Interviewer: What is the target?

Designer: A DUF771 domain-containing protein from Listeria booriae, possibly just one domain of it. The site combines helices with neighbouring loops.

Interviewer: Here is the target sequence: MIEVKIPIPEDFVLIPKEAYEGLMNAQLEGKWWKMSDLKAHTNLSKEVLESKILLRPRFKQVLDVNCGGFVKYPTGKGSHWLFLASEMTKFLNDYFPQIFAEK

And the starting nanobody: QVQLVESGGGLVQAGGSLRLSCAASGSISSFFRMGWYRQAPGKERELVAAILTSSGLTYYADSVKGRFTISRDNAKNTVYLQMNSLKPEDTAVYYCAARYYSSLENYWGQGTQVTVSS

The two are predicted to dock like this:
């Protein structure tokens, strides 16, 4: 058995892979995204996100916080989109391919 | 197929409390939401409270805010509705509901009667 010592640069830490994955998931816990965050995450325009997902009645009844979901829909001037990041990510992972596979 | 079994309903005087339980069986790992609906005679079924299974985010109808509390025991796959300061208007059949990510429709329990006397 060969024992190797590798120095860790000051900017770096060693963590197990599972701990790293847990930290990445925890970044989303409790975080509310604005529309700009959702656009950055998906690489889609606001118009596409709205037309394909957010403003479809079928999805609105699941997503809207007023229907027990996790998306705050704007209600008028000065009201902005907010998305619970952890739930939105999970929803997109499960539904995104199906949404865009439809014509 | 998942089964939802409600318990804890009954007759109570106004101002009293009840705790409803909903035990889920079968494969529930893909639920995204569990919650409670109620239906009074002659009225439509309405969402009362819900909890998202991953984040724990809760929802309450305006008529029950501050009086009802939803909670979940992940180890038991059970959702609770603590109902305090009950009013005659809360009289209804209470239904447990669960919604999978793979379906936008609820699975329903058979319901439990809650009756609040004045």
């Amino acid at each position: 058995m060969i024992e190797v010592k590798i120095p860790i640069p000051e900017d770096f830490v060693l963590i197990p892979k599972e701990a790293y994955e847990g930290l990445m998931n925890a970044q989303l816990e409790g975080k509310w995204w604005k529309m700009s965050d959702l656009k950055a995450h998906t690489n889609l325009s606001k118009e596409v996100l709205e037309s394909k997902i957010l403003l479809r009645p079928r999805f609105k009844q699941v997503l809207d916080v007023n229907c027990g979901g996790f998306v705050k829909y704007p209600t008028g001037k000065g009201s902005h989109w907010l998305f619970l990041a952890s739930e939105m990510t999970k929803f997109l992972n499960d539904y995104f391919p199906q949404i865009f596979a439809e014509k | 197929q998942v089964q939802l079994v409600e318990s804890g309903g009954g007759l109570v005087q106004a101002g009293g409390s009840l705790r409803l339980s909903c035990a889920a069986s079968g494969s529930i790992s893909s639920f995204f939401r569990m919650g409670w609906y109620r239906q009074a005679p002659g009225k439509e079924r309405e969402l009362v409270a819900a909890i998202l299974t991953s984040s724990g985010l809760t929802y309450y109808a305006d008529s029950v805010k501050g009086r009802f509390t939803i909670s979940r025991d992940n180890a038991k796959n059970t959702v609770y509705l603590q109902m305090n300061s009950l009013k005659p208007e809360d009289t209804a059949v209470y239904y447990c509901a669960a919604r999978y990510y793979s379906s936008l429709e609820n699975y329903w329990g058979q319901g439990t009667q809650v009756t609040v006397s004045s």

How should we read them?

Designer: Numbering is sequential along each chain. Substitutions are always in the binder, and the residues they touch are the target's. All structures and binding changes here are computed, not measured in a lab.

Interviewer: Take R33K, S54T, Y59E and S103L. Arg33 and Ser103 hydrogen-bond to the backbones of Cys67 and Tyr95, Ser54 grazes Glu87 and Lys90, and Tyr59 rests on Asn66 and Gly68. Is predicted binding better or worse?

Designer: Worse, apparently. No reliable pose emerges, so the cause is unclear. The start remains the working design.

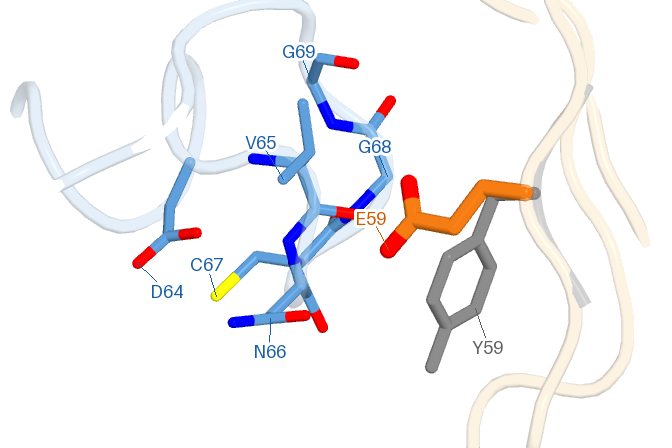
Y59E overlaid on the earlier pose near Asn66 and Gly68, with old side chains gray, new ones orange and target residues blue. Each close-up shows one of several predicted models, with close polar atoms joined by dashes; only those that persist from model to model count as bonds in the text.

Interviewer: Next come R33K, L52N, Y100S and Y101N. Besides Arg33's bond, Leu52 contacts Phe70 and Glu87, Tyr100 brushes Tyr95, and Tyr101 engages Glu87, Lys90, Asp94 and Tyr95. What happens to computed favourability?

Designer: It goes down, with no dependable pose. Smaller polar side chains may leave too little contact surface.

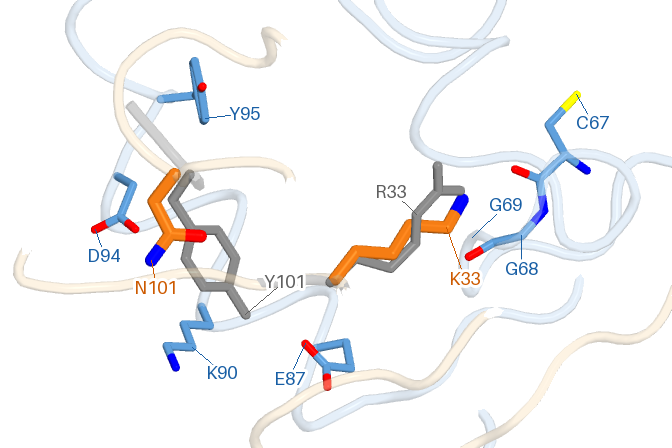
Y101N and R33K overlaid on the earlier pose near Cys67, Glu87 and Tyr95.

Interviewer: In CDR1, Phe32 lies against Val62 and Phe70. Does F32M make a better predicted binder?

Designer: Yes, and it becomes the working design. Met32 keeps Val62, while the binder's Arg33 adds a bond to Gly68's backbone. Flexible methionine may let its neighbour settle in.

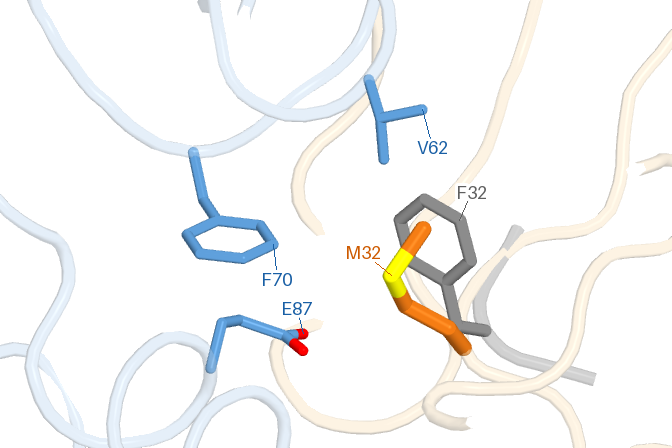
F32M near Val62 and Phe70.

Interviewer: Judge S54T with R99M. Ser54 now touches Lys90, and CDR3's Arg99 touches Val62. Does predicted binding drop?

Designer: No, it climbs, and both are kept. Thr54 meets Ser86 and makes a backbone hydrogen bond with Glu87, while the binder's Leu104 gains Leu63 and Phe91. Met99 stays on Val62, plausibly suiting that hydrocarbon better than a charge does, though neither substitution is isolated.

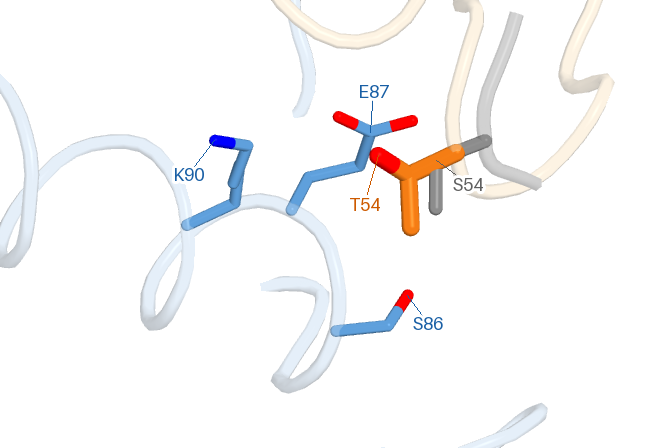
S54T near Ser86, Glu87 and Lys90.

Interviewer: Consider M32D, M34V, G56S and M99R. Met32 now sits on Phe70 and Met99 on Val62, Gly56 skims Glu87, and Met34 has no steady partner. The predicted effect?

Designer: Negative. Asp32 forms a salt bridge with Lys90 but approaches the like-charged Asp94, and Arg99 hardly reaches Val62. The bridge may not repay the repulsion and lost packing.

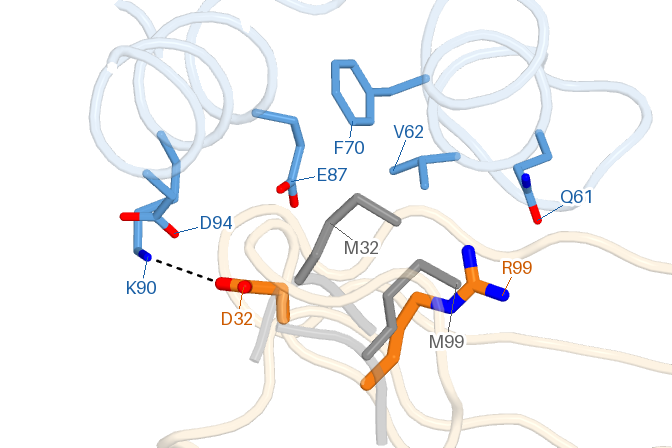
M32D and M99R near Val62, Lys90 and Asp94.

Interviewer: CDR2's Leu52 nestles against Phe70 and Glu87. Would L52I be expected to bind better or worse?

Designer: Worse. Ile52 trades Phe70 for Gly69, and the binder's Thr54 loses Ser86 and its Glu87 bond. Branching nearer the backbone probably shifts the loop.

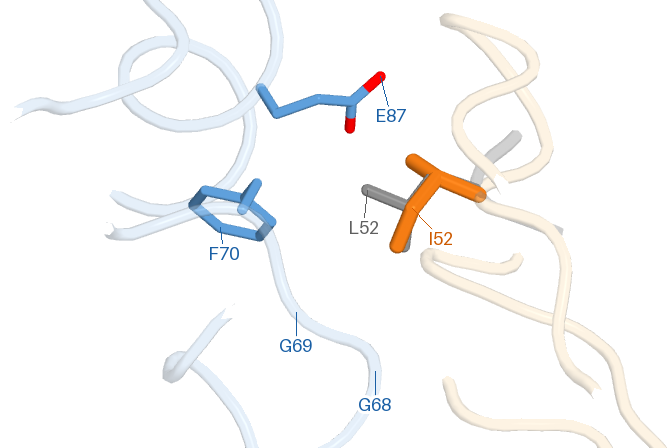
L52I near Gly69, Phe70 and Glu87.

Interviewer: With S29F and R33L, Ser29 only grazes Lys90, while Arg33 bonds to the Cys67 and Gly68 backbones. How does modelled favourability respond?

Designer: It falls sharply, leaving no trustworthy pose. Leucine's side chain cannot donate hydrogen bonds, a likely cause, although Phe29 may contribute.

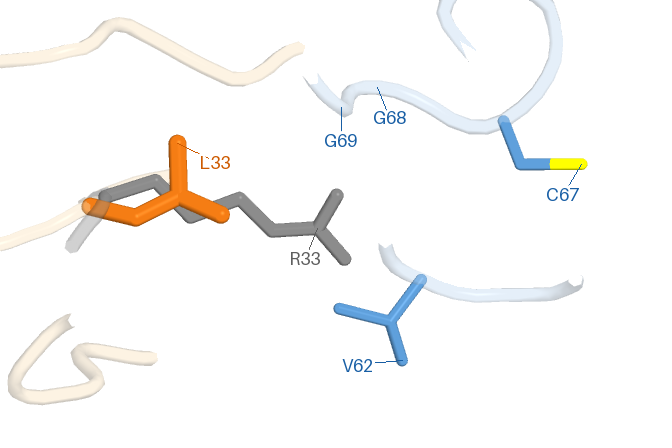
R33L overlaid on the earlier pose near Cys67 and Gly68.

Interviewer: Thr54 engages Ser86 and Glu87, and Tyr59 covers Asn66 through Gly68. Do T54L and Y59F improve the predicted binder?

Designer: No, it's about the same, so the working design stands. Leu54 lies against Ser86, Glu87 and Lys90. Phe59 keeps the tyrosine's contacts, suggesting the hydroxyl matters little.

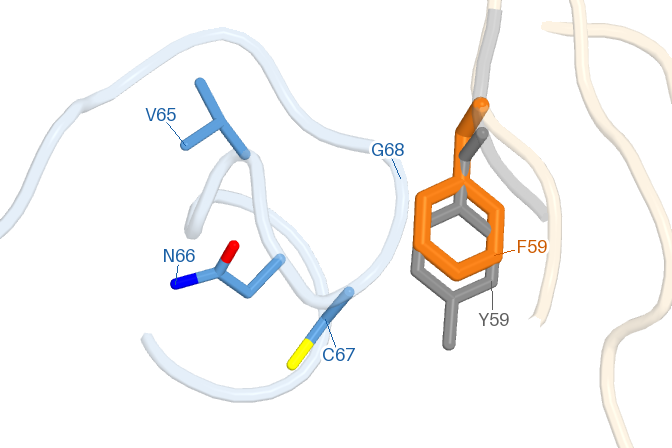
Y59F near Asn66, Cys67 and Gly68.

Interviewer: Judge L52S, S55E, Y101I and L104M. Leu52 touches Phe70 and Glu87. Ser55 and Tyr101 hydrogen-bond to Glu87, with Tyr101 also against Lys90, Phe91 and Asp94. Leu104 meets Phe59, Val62, Leu63 and Phe91. Does predicted binding drop?

Designer: Yes, steeply, and the pose is uncertain. The binder's Glu55 could repel the target's Glu87, and losing the aromatic ring may add to that.

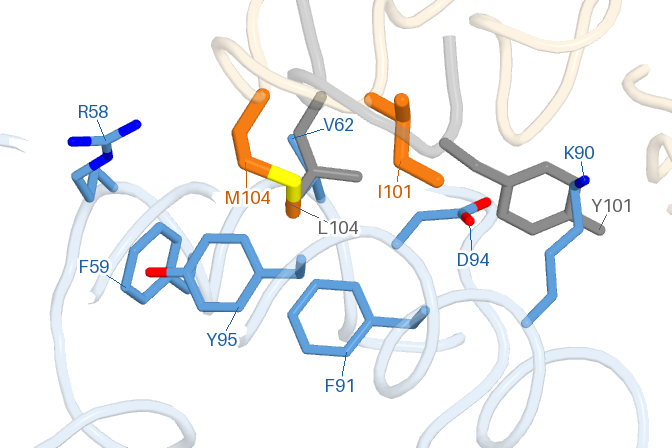
L104M and Y101I near Phe59, Val62 and Phe91.

Interviewer: Now T54G, M99R, S102N and N106D. Thr54 holds Ser86 and Glu87, Met99 touches Val62, Ser102 makes a backbone bond with Gln98, and Asn106 lacks steady contact. The computed effect?

Designer: Strongly negative. Gly54 and Asn102 only brush the target, and the binder's Arg33 and Ser103 each lose a hydrogen bond. Arg99 still touches Val62, so the scattered bond losses may matter most.

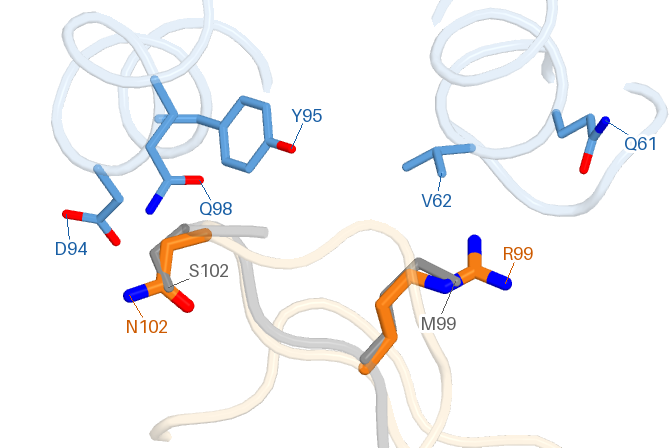
S102N and M99R near Val62, Tyr95 and Gln98.

Interviewer: Take S29N, F31I, T54R and Y101W. Ser29 skims Lys90, Phe31 has no steady partner, Thr54 engages Ser86 and Glu87, and Tyr101 spans Glu87, Lys90, Phe91 and Asp94. Better or worse predicted binding?

Designer: Better, and this mutant becomes the working design. Arg54 forms a salt bridge with Glu87. Trp101 fits against Phe70, Lys90 and Phe91, with a backbone bond to Tyr95. Charge pairing and a broader ring probably help, since Asn29 and Ile31 make no lasting contact.

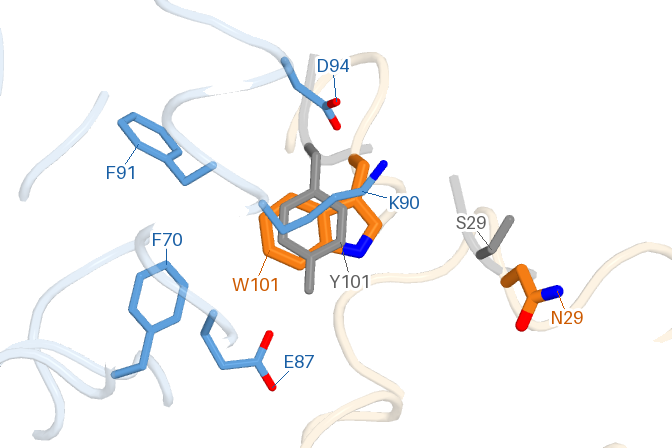
Y101W and S29N near Phe70, Lys90 and Phe91.

Interviewer: How about R33K, S55T, Y59Q and S103L? Arg33 bonds to Cys67 and Gly68, Ser55 to Glu87 and Ser103 to Tyr95, while Tyr59 rests on Asn66 and Gly68. Where does computed favourability go?

Designer: Far down, without a credible pose. Lysine keeps arginine's charge but lacks its broad hydrogen-bonding head, which may matter, though three other substitutions accompany it.

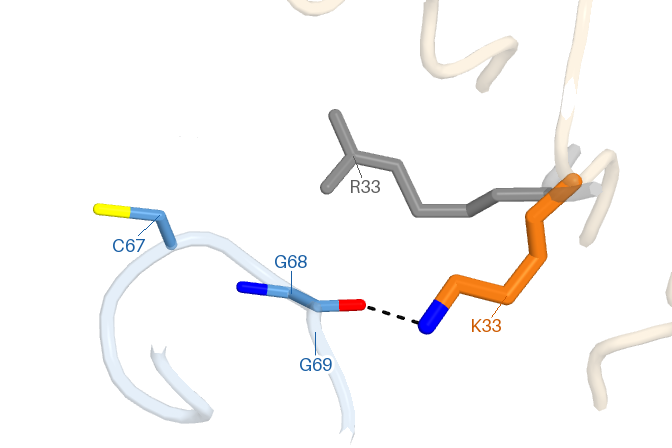
R33K near Cys67, Gly68 and Gly69.

Interviewer: Consider L57Y, Y59S, W101T and L104M. Leu57 touches Trp32, Phe70 and Leu84; Tyr59, Asn66 and Gly68; Trp101, Phe70, Lys90, Phe91 and Tyr95; and Leu104, Phe59, Val62 and Tyr95. Is this a better predicted binder?

Designer: No, a much worse one, with no settled pose. Threonine probably cannot fill the space tryptophan occupies.

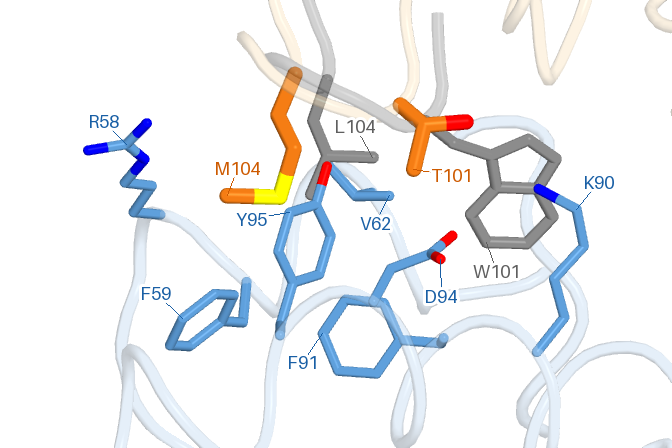
L104M and W101T near Phe59, Lys90 and Phe91.

Interviewer: Judge R33Y, L57Y, Y59T and L104V. Arg33 grips the Cys67 and Gly68 backbones, and the others have the contacts just described. Does predicted binding drop?

Designer: Yes, heavily, and no convincing pose appears. Losing arginine's bonds and shortening the leucine at binder position 104 are both plausible causes.

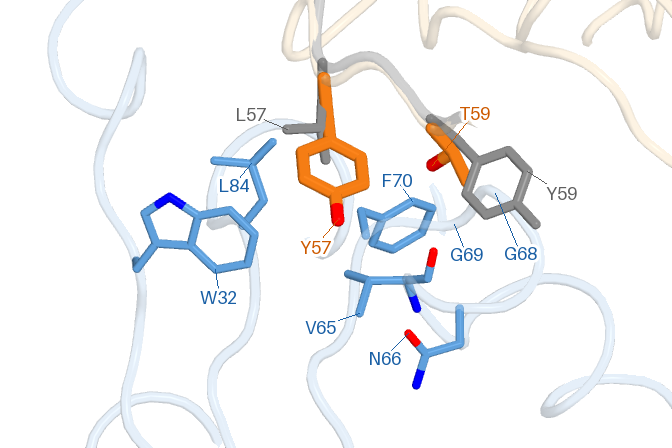
L57Y and Y59T overlaid on the earlier pose near Asn66, Phe70 and Leu84.

Interviewer: Next are S55N, Y59G, M99L and S102G. Ser55 bonds to Glu87, Tyr59 lies on Asn66 and Gly68, Met99 touches Val62, and Ser102 has a backbone bond with Tyr95. The predicted effect?

Designer: Positive, so all four join the working design. Asn55 makes only glancing contacts and Gly59 no steady ones, but Leu99 keeps Val62, and Gly102 bonds through its backbone to Tyr95 and Gln98. The binder's Arg33 gains the Gln61 and Val62 backbones. Reseating may outweigh the lost contacts, including those of the binder's Leu52.

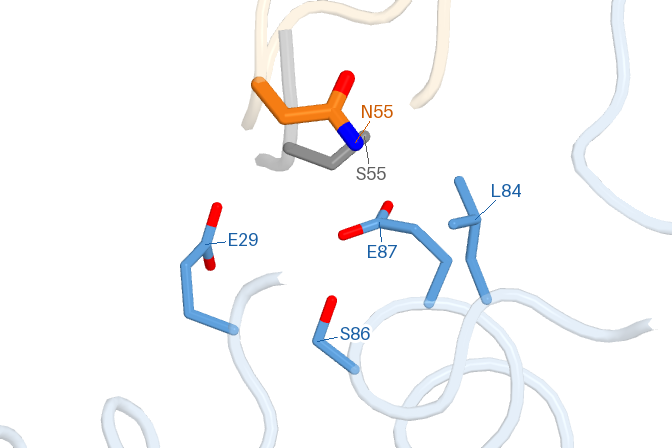
S55N near Glu29, Leu84 and Glu87.

Interviewer: Take R33D, Y100W, S103N and L104A. Arg33 bonds to Gln61, Val62, Cys67 and Gly68, Tyr100 and Ser103 have backbone bonds with Tyr95, and Leu104 meets Arg58, Phe59 and Tyr95. Better or worse in prediction?

Designer: Far worse, with no reliable pose. Aspartate probably repels the backbone oxygens that suit arginine, and alanine offers little packing.

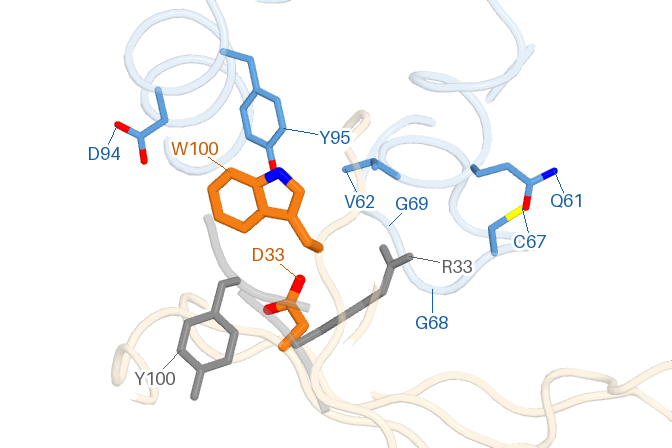
R33D and Y100W overlaid on the earlier pose near Val62, Cys67 and Tyr95.

Interviewer: Which design is best overall?

Designer: The working design completed by S55N, Y59G, M99L and S102G, predicted to bind far better than the start through a confidently modelled interface: QVQLVESGGGLVQAGGSLRLSCAASGSINSIMRMGWYRQAPGKERELVAAILTRNGLTGYADSVKGRFTISRDNAKNTVYLQMNSLKPEDTAVYYCAALYWGSLENYWGQGTQVTVSS

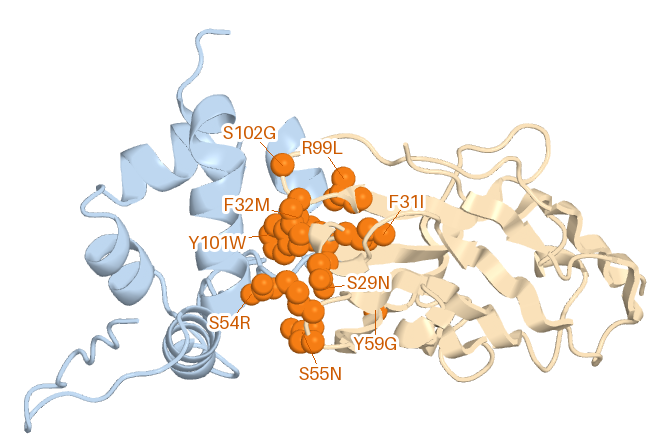
The final complex, with the target pale blue, the binder pale orange and changed side chains as orange spheres.

Interviewer: What does this target want from a binder?

Designer: The predictions favor Arg33 bonding to the target's backbone around Val62 and Gly68, and Arg54 pairing with its Glu87. They favor flexible Met32 and nonpolar Leu99 against its Val62, broad Trp101 against its Phe70, Lys90 and Phe91, and Leu104 against its Phe59 and Tyr95. Binder positions 100, 102 and 103 supply backbone bonds to the target's Tyr95, with glycine fitting well at 102. The binder's Tyr59 appears dispensable.

They disfavor replacing the binder's Arg33 or Leu104, shrinking its position 101, and placing acids at its positions 32 or 55, although each of those changes comes with others. Even L52I alone lowers predicted binding, so side-chain shape seems to matter alongside chemistry.